# A nanobody against a bacterial winged helix-turn-helix regulator

A cysteine sits in a helix of this target, a bacterial winged helix-turn-helix transcriptional regulator, among leucines and isoleucines bordered by lysines. A binder here must deal with both greasy surface and positive charge.

Target sequence: MFGENGEKNQSDAKRASRILECLSSPIRLLIVCSLIDGAKNVSAFTSKIGTTKGNISQHLRILEDNGILESEKKGNKVFYSIKNKKIIKLIKEVKKVCQKEKL

Starting nanobody: QVQLQESGGGLVQAGGSLRLSCAASGIIVRDAFPAWYRQTPGKQRERIAIIRFDEMIDYVDSVKGRFTISRDDAKNTMYLQMNSLIPEDTAVYYCNLIDVIDDELVMFWGRGTQVTVSS

Computed backbone of the complex, before any changes:
Amino acid sequence: MFGENGEKNQSDAKRASRILECLSSPIRLLIVCSLIDGAKNVSAFTSKIGTTKGNISQHLRILEDNGILESEKKGNKVFYSIKNKKIIKLIKEVKKVCQKEKL
Amino acid sequence: QVQLQESGGGLVQAGGSLRLSCAASGIIVRDAFPAWYRQTPGKQRERIAIIRFDEMIDYVDSVKGRFTISRDDAKNTMYLQMNSLIPEDTAVYYCNLIDVIDDELVMFWGRGTQVTVSS
């Protein structure tokens, strides 16, 4: 009994930790926030975030590999969108915490 | 039932100012992502301003420095302050709220309000 509950709790904590690590980067958080109004290609992020296309592409890969984003090729461009819509719910709760506590 | 109602549109001379308001019911503005769109005849609706996470605000280049999106959580209302208006700003303006409903990303729209800028 203890082993099963303890192993499940540790596995859940590892999953949660990976999601939180993925969102802990200011750049990755800004990328996800930028996608709430629709899919975008790499160029849409560079001017807003103030970094290179290469750096943006690296962060997009991390978000996609962790199941937060998905991508679709349209013509010669790759567009990213939020795969797990529950991430938006999480971002909304973080927004409330920041506003309420003035963190 | 979500309802968004715009007000404050109308005719204004170039160089003038207008303030658009959008009152929301059935949805809490603080808990959603407010945006303003505009549309000229024959063109796609363009997002011109959005409040994202932690008061991160994006504007399209054509309105930066002239337009300001804001909200009043106590009144459940969002605003667009439009200054230094030019004839190219003539359009129907729509308020928009983005939320997650039943694990789907949903956009709620107002009816739109006409803004006409005369030279």

Every structure and change in binding described here is a model's prediction, not an experimental observation. Residues are numbered sequentially along each chain, without an antibody numbering scheme. Replacements are always in the nanobody, and target residues are marked as such. Each design is built on and compared with the current lead, the best so far, beginning with the starting nanobody.

## CDR1 and CDR2 against the helices

Q: In CDR1, F33 rests on target I36 and K92. In CDR2, D58 lies against target K48, while E55 has no steady partner. What does F33W+E55D+D58I do?

A: It ranks worse. The model finds no reliable placement for this nanobody, so contacts cannot say which replacement is responsible.

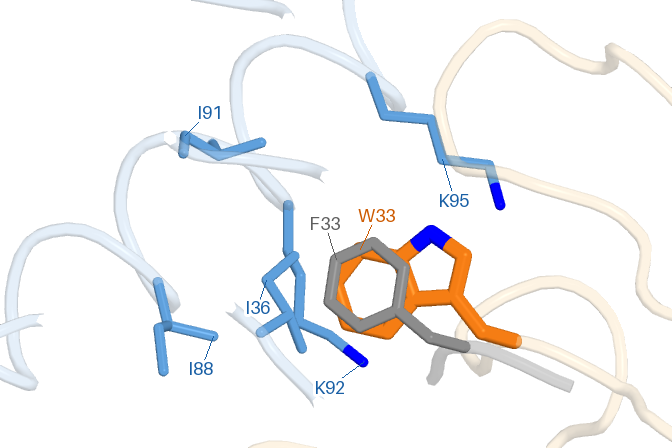
F33W near target I36, I88, I91, K92 and K95, with the old side chain gray, the new one orange and target residues blue, as in all close-ups. Here and below, any dashes link polar atoms that lie close in one sampled model; a bond that most other predictions lack is treated as absent in the text.

Q: How does F33W+D54E+E55D compare?

A: Predicted affinity rises, and this becomes the current lead. The larger W33 keeps target I36 and K92 and also reaches I88 and K95. In CDR2, D54 only grazed target K95 and C98, whereas the longer E54 forms a salt bridge with target K102. D55 remains unengaged. Either gain could help, but neither is isolated.

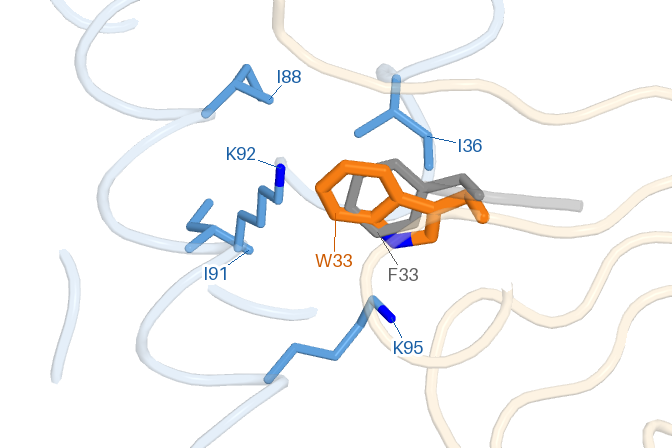
F33W beside target I36, I88, I91, K92 and K95.

Q: D31 in CDR1 leans on target K96. In CDR2, F53 meets target C33 and K95, and M56 meets target L30. What follows from D31E+F53Y+M56L?

A: The design is far less likely to bind, by the model, and has no dependable pose. The replacements look mild, but a tyrosine hydroxyl may be awkward in a greasy site, and leucine is less pliable than methionine.

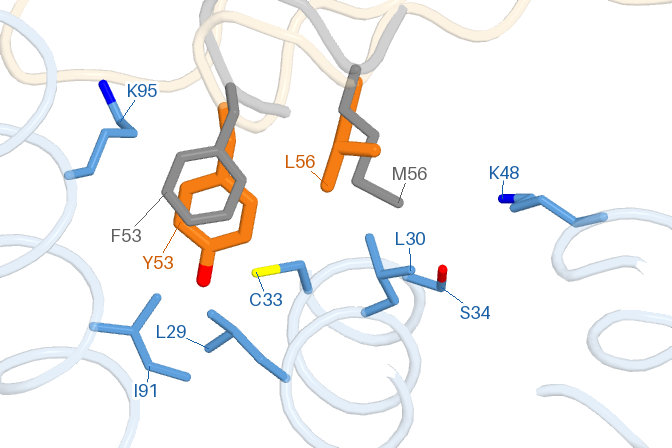
F53Y and M56L laid onto the current lead's pose, near target L29, L30, C33, I91 and K95.

Q: L105 in CDR3 touches target K85 and I88. What about W33H+F53Q+L105V?

A: The calculation strongly disfavors it and settles on no clear complex. All these side chains become smaller or more polar, which plausibly leaves the target's hydrophobic surface poorly covered.

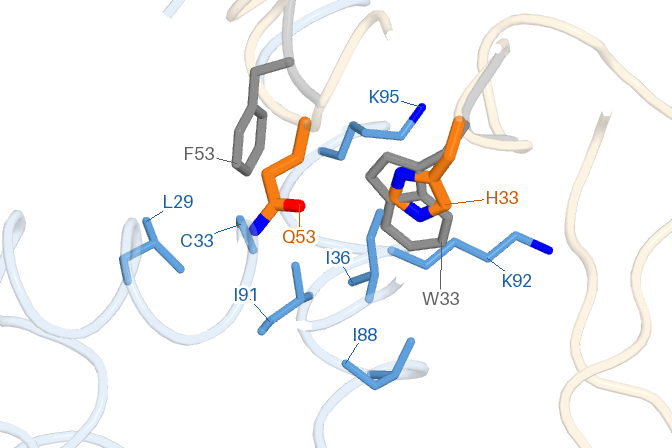
W33H and F53Q laid onto the current lead's pose, near target C33, I36, I88, I91 and K95.

## Around the target's cysteine and its lysine rim

Q: R52 in CDR2 hydrogen-bonds to the backbone of target C33 and S34 and forms a salt bridge with target D37, while lying near target K40 and K48. What does R52P do?

A: Predicted affinity rises sharply, making this the current lead. P52 simply sits against target C33, and the nanobody shifts. Framework Y37 now hydrogen-bonds to target D37, and framework R47 to the backbone of target S34. Relief of repulsion from the lysines, together with the new seating, probably outweighs the arginine's lost bonds.

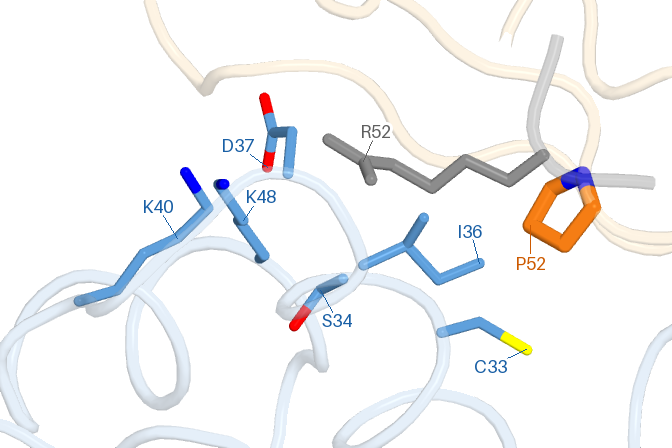
R52P among target C33, S34, I36, D37, K40 and K48.

Q: What happens with R30D+P52F+D103Y, one replacement in each CDR?

A: The ranking hardly moves, so the current lead stays. D30 keeps the backbone hydrogen bonds that R30 made to target K95 and Q99. F52 spreads beyond target C33 onto L30, S34 and I36. Y103 lies against target K86 and K89 but gives up the salt bridge to K89. Gains and losses may cancel.

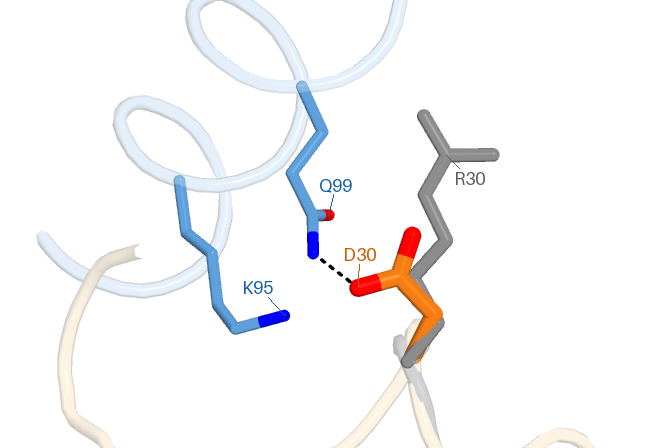
R30D beside target K95 and Q99.

Q: V100 in CDR3 touches target K89 and K92. How does V100F fare?

A: Predicted affinity is about level, and V100 is kept. The ring lies along target K85, I88 and K89, and its backbone hydrogen-bonds to target K92. These contacts do not explain the lack of gain.

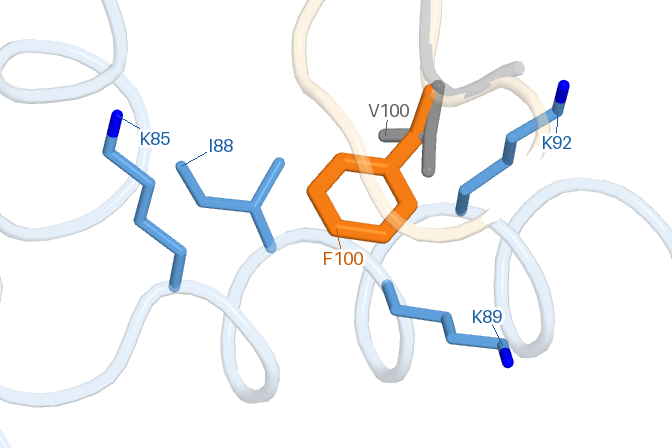
V100F beside target K85, I88, K89 and K92.

Q: Y59 in CDR2 skims target K48, and D99 in CDR3 pairs with target K92. What comes of W33Y+Y59G+D99E?

A: It ranks far worse, with no trustworthy pose. Tyrosine brings a hydroxyl toward the target's isoleucines, glycine may loosen CDR2, and the longer acid may misplace the salt bridge. Any of these could contribute.

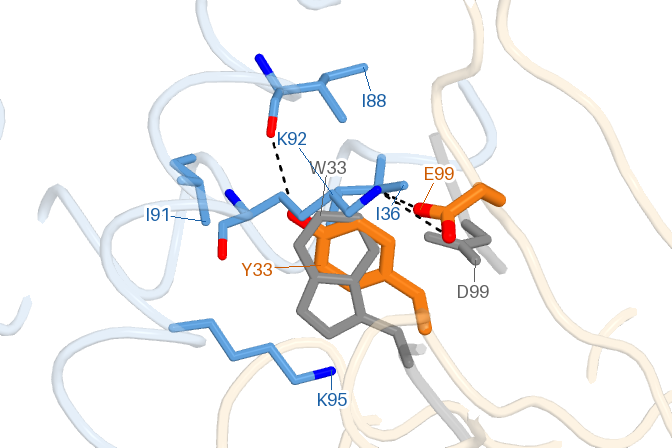
W33Y and D99E near target I36, I88, I91, K92 and K95.

Q: P34 in CDR1 makes no steady contact, and M107 in CDR3 brushes target D37. What does P34A+P52L+M107R do?

A: Predicted affinity falls steeply. L52 still meets target C33, A34 stays unengaged, and R107 gains a hydrogen bond to the backbone of target D37. However, R47 loses its bond to target S34, M56 leaves target L29, and L105 leaves target I36. Removing the prolines may alter the loops, and extra positive charge may suit this surface poorly.

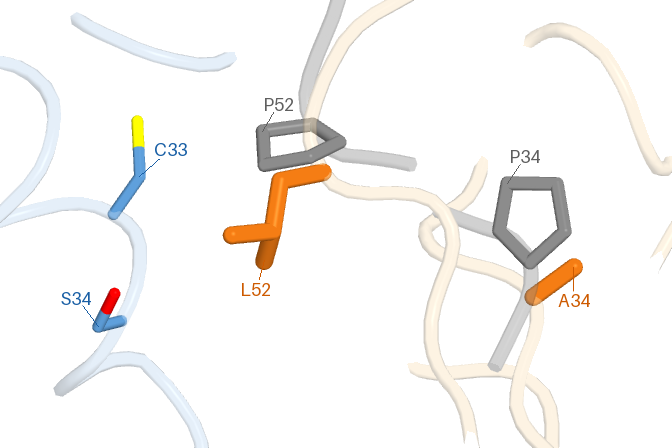
P52L and P34A near target C33 and S34.

Q: In the current lead, D58 forms a salt bridge with target K48, while D31 and E54 contribute little contact. What about D31S+E54D+D58I?

A: The calculation favors it, and it becomes the current lead. I58 trades the salt bridge for packing against target L30, C33, S34 and K48, and M56 also reaches target C33. The backbone of S31 hydrogen-bonds to target K92, while D54 only grazes target K95 and Q99. D58I earlier appeared in a design that ranked worse, so its value may depend on neighbors such as P52.

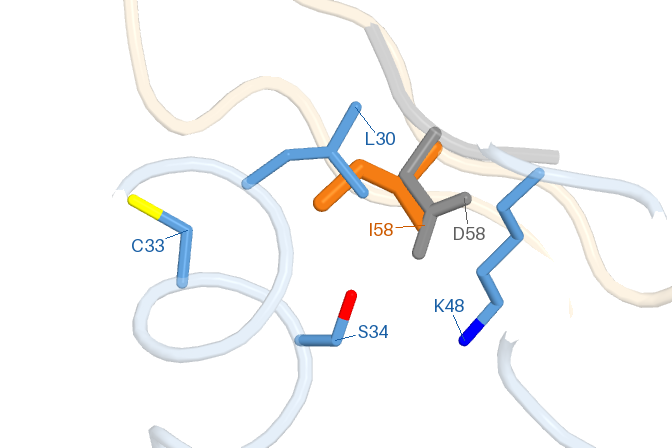
D58I against target L30, C33, S34 and K48.

Q: F53 now nestles among target L29, C33, I91, V94 and K95. What is the effect of S31Y+P52K+F53I?

A: By the model, binding becomes much less likely, and no pose is convincing. K52 restores positive charge near the target's lysines, and isoleucine may not fill the ring's place. The bulky Y31 could also interfere.

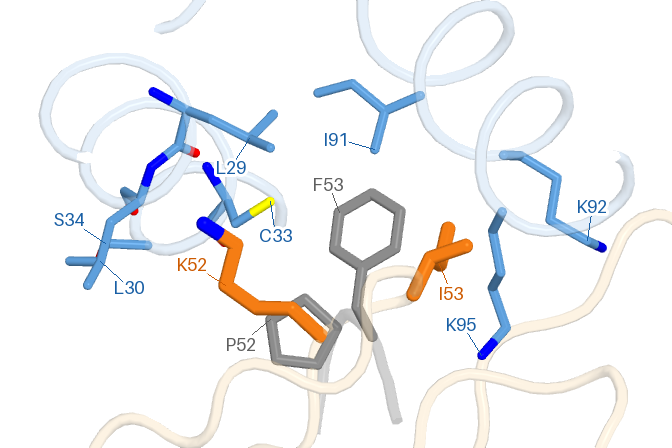
F53I and P52K laid onto the current lead's pose, near target L29, C33, I91, V94 and K95.

## Charged pairs and hydrophobic contacts along the helices

Q: What does D99L do on its own?

A: It is heavily disfavored by the calculation. The salt bridge to target K92 disappears, and leucine scarcely reaches that lysine. R30 also loses its backbone bond to target K95, and M56 leaves target C33. With only one replacement, this is good evidence that the aspartate matters, probably through its charge.

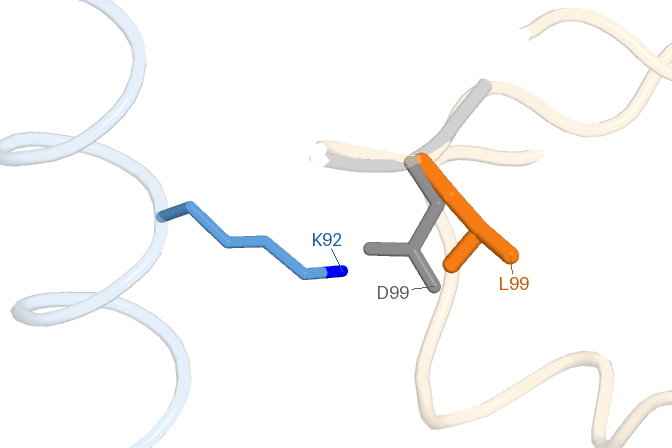
D99L beside target K92.

Q: How does P52T+F53W+D54N, all within CDR2, fare?

A: It ranks much worse and cannot be placed with confidence. Tryptophan may be too large for the F53 site, threonine may reshape the loop, and asparagine removes a negative charge near the lysines. Their effects cannot be separated.

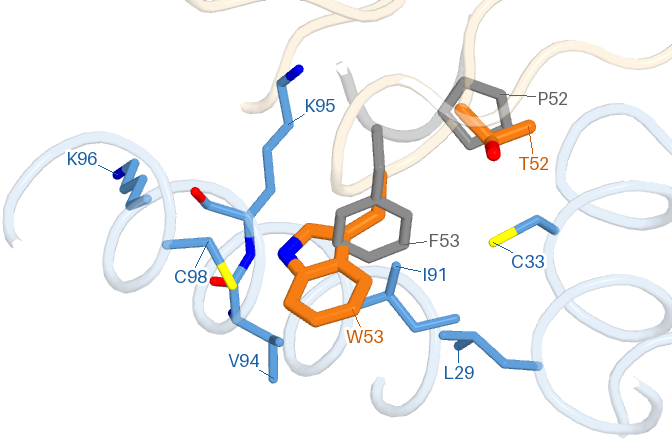
F53W and P52T laid onto the current lead's pose, near target L29, C33, I91, V94 and K95.

Q: D103 pairs with target K89. What follows from D103E?

A: Predicted affinity is essentially unchanged, so D103 stays. Glutamate keeps both the packing and the salt bridge, suggesting that this position tolerates extra length.

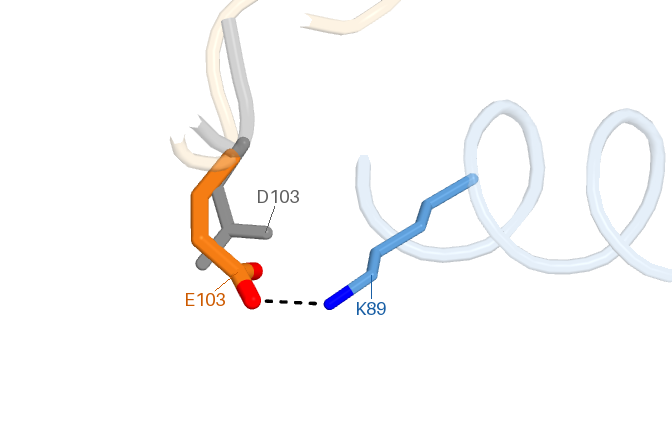
D103E beside target K89.

Q: What about W33D+F53P+Y59L?

A: The design is far less likely to bind, by the model, which offers no firm pose. The aromatic rings covering the target's helices are gone, and an acid faces target I36, I88 and I91. Lost hydrophobic packing is a likely cause, though Y59L may contribute.

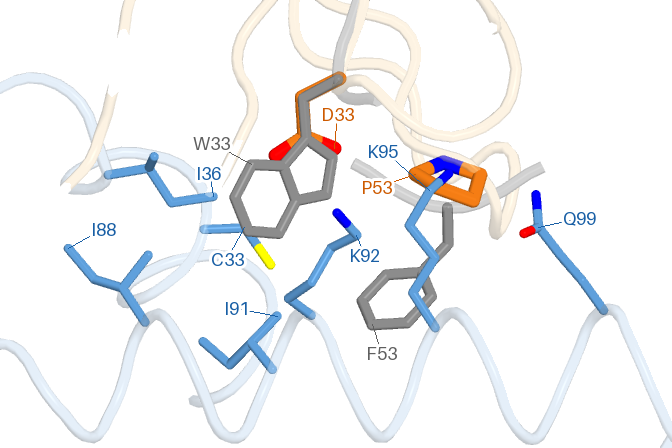
W33D and F53P laid onto the current lead's pose, near target C33, I36, I88, I91 and K95.

Q: I58 lies between target L30 and K48. What does I58E do?

A: Predicted affinity falls. Glutamate gains a salt bridge with target K48 and a hydrogen bond to target S34, but no longer covers target L30 and C33. M56 leaves that cysteine too. In this setting, hydrophobic cover seems worth more than the charge pair.

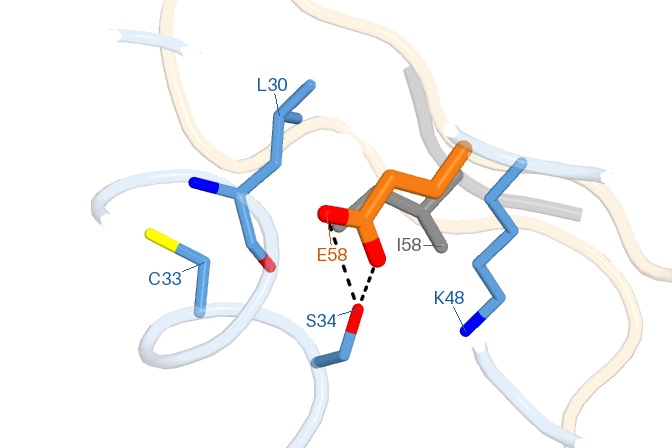
I58E among target L30, C33, S34 and K48.

Q: What happens with W33F?

A: It ranks about the same, and W33 is retained. Phenylalanine keeps target I36, I91 and K92 while releasing I88 and K95, and V100 picks up target I88. Either ring appears adequate here, which cautions against crediting the earlier gain to tryptophan alone.

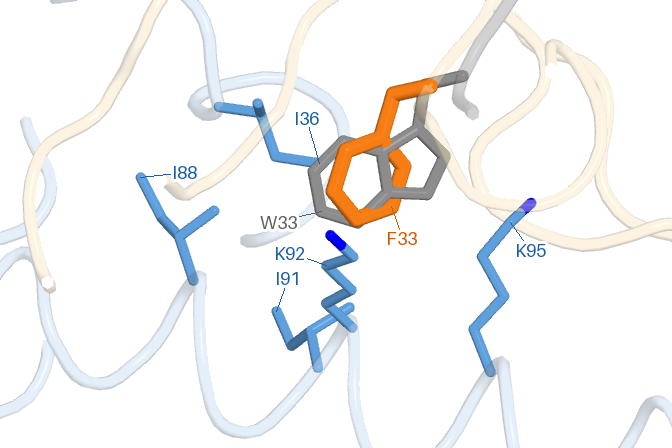
W33F beside target I36, I88, I91, K92 and K95.

## What this target wants

The best design overall carries D31S+F33W+R52P+E55D+D58I, with position 54 back at its original aspartate. It ranks far better than the start, and its interface is predicted with confidence.

Final nanobody: QVQLQESGGGLVQAGGSLRLSCAASGIIVRSAWPAWYRQTPGKQRERIAIIPFDDMIIYVDSVKGRFTISRDDAKNTMYLQMNSLIPEDTAVYYCNLIDVIDDELVMFWGRGTQVTVSS

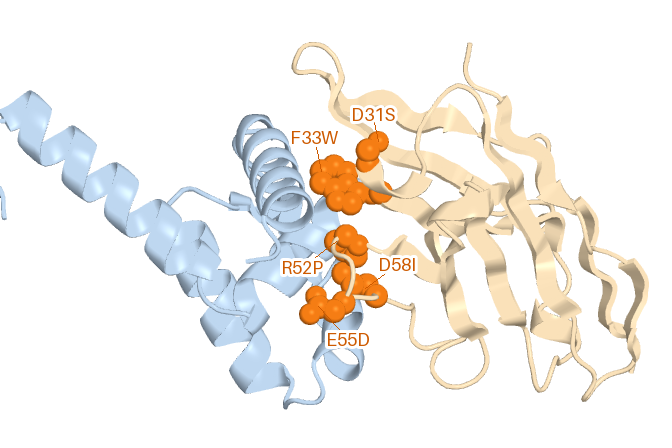
The final complex, with the target pale blue, the nanobody pale orange and side chains that differ from the start as orange spheres.

The predictions favor a hydrophobic center. Nanobody position 33 takes tryptophan or phenylalanine against target I36 and I91. F53, M56 and I58 surround target C33, and isoleucine beats glutamate at 58. Every design that replaces F53 ranks far worse, although always with other replacements present. At 52, proline is much preferred to arginine, and phenylalanine is tolerated in one combination.

Around that center, the predictions favor keeping D99 paired with target K92. The CDR1 backbone bonds to target K92, K95 and Q99, while framework Y37 and R47 hold target D37. Positions 100 and 103 are more forgiving, accepting valine or phenylalanine and either acid, respectively.

The calculations argue against positive charge at 52, loss of the acid at 99 and, less directly, polar replacements for the central rings. They also discourage trading hydrophobic cover of the target's cysteine for a salt bridge.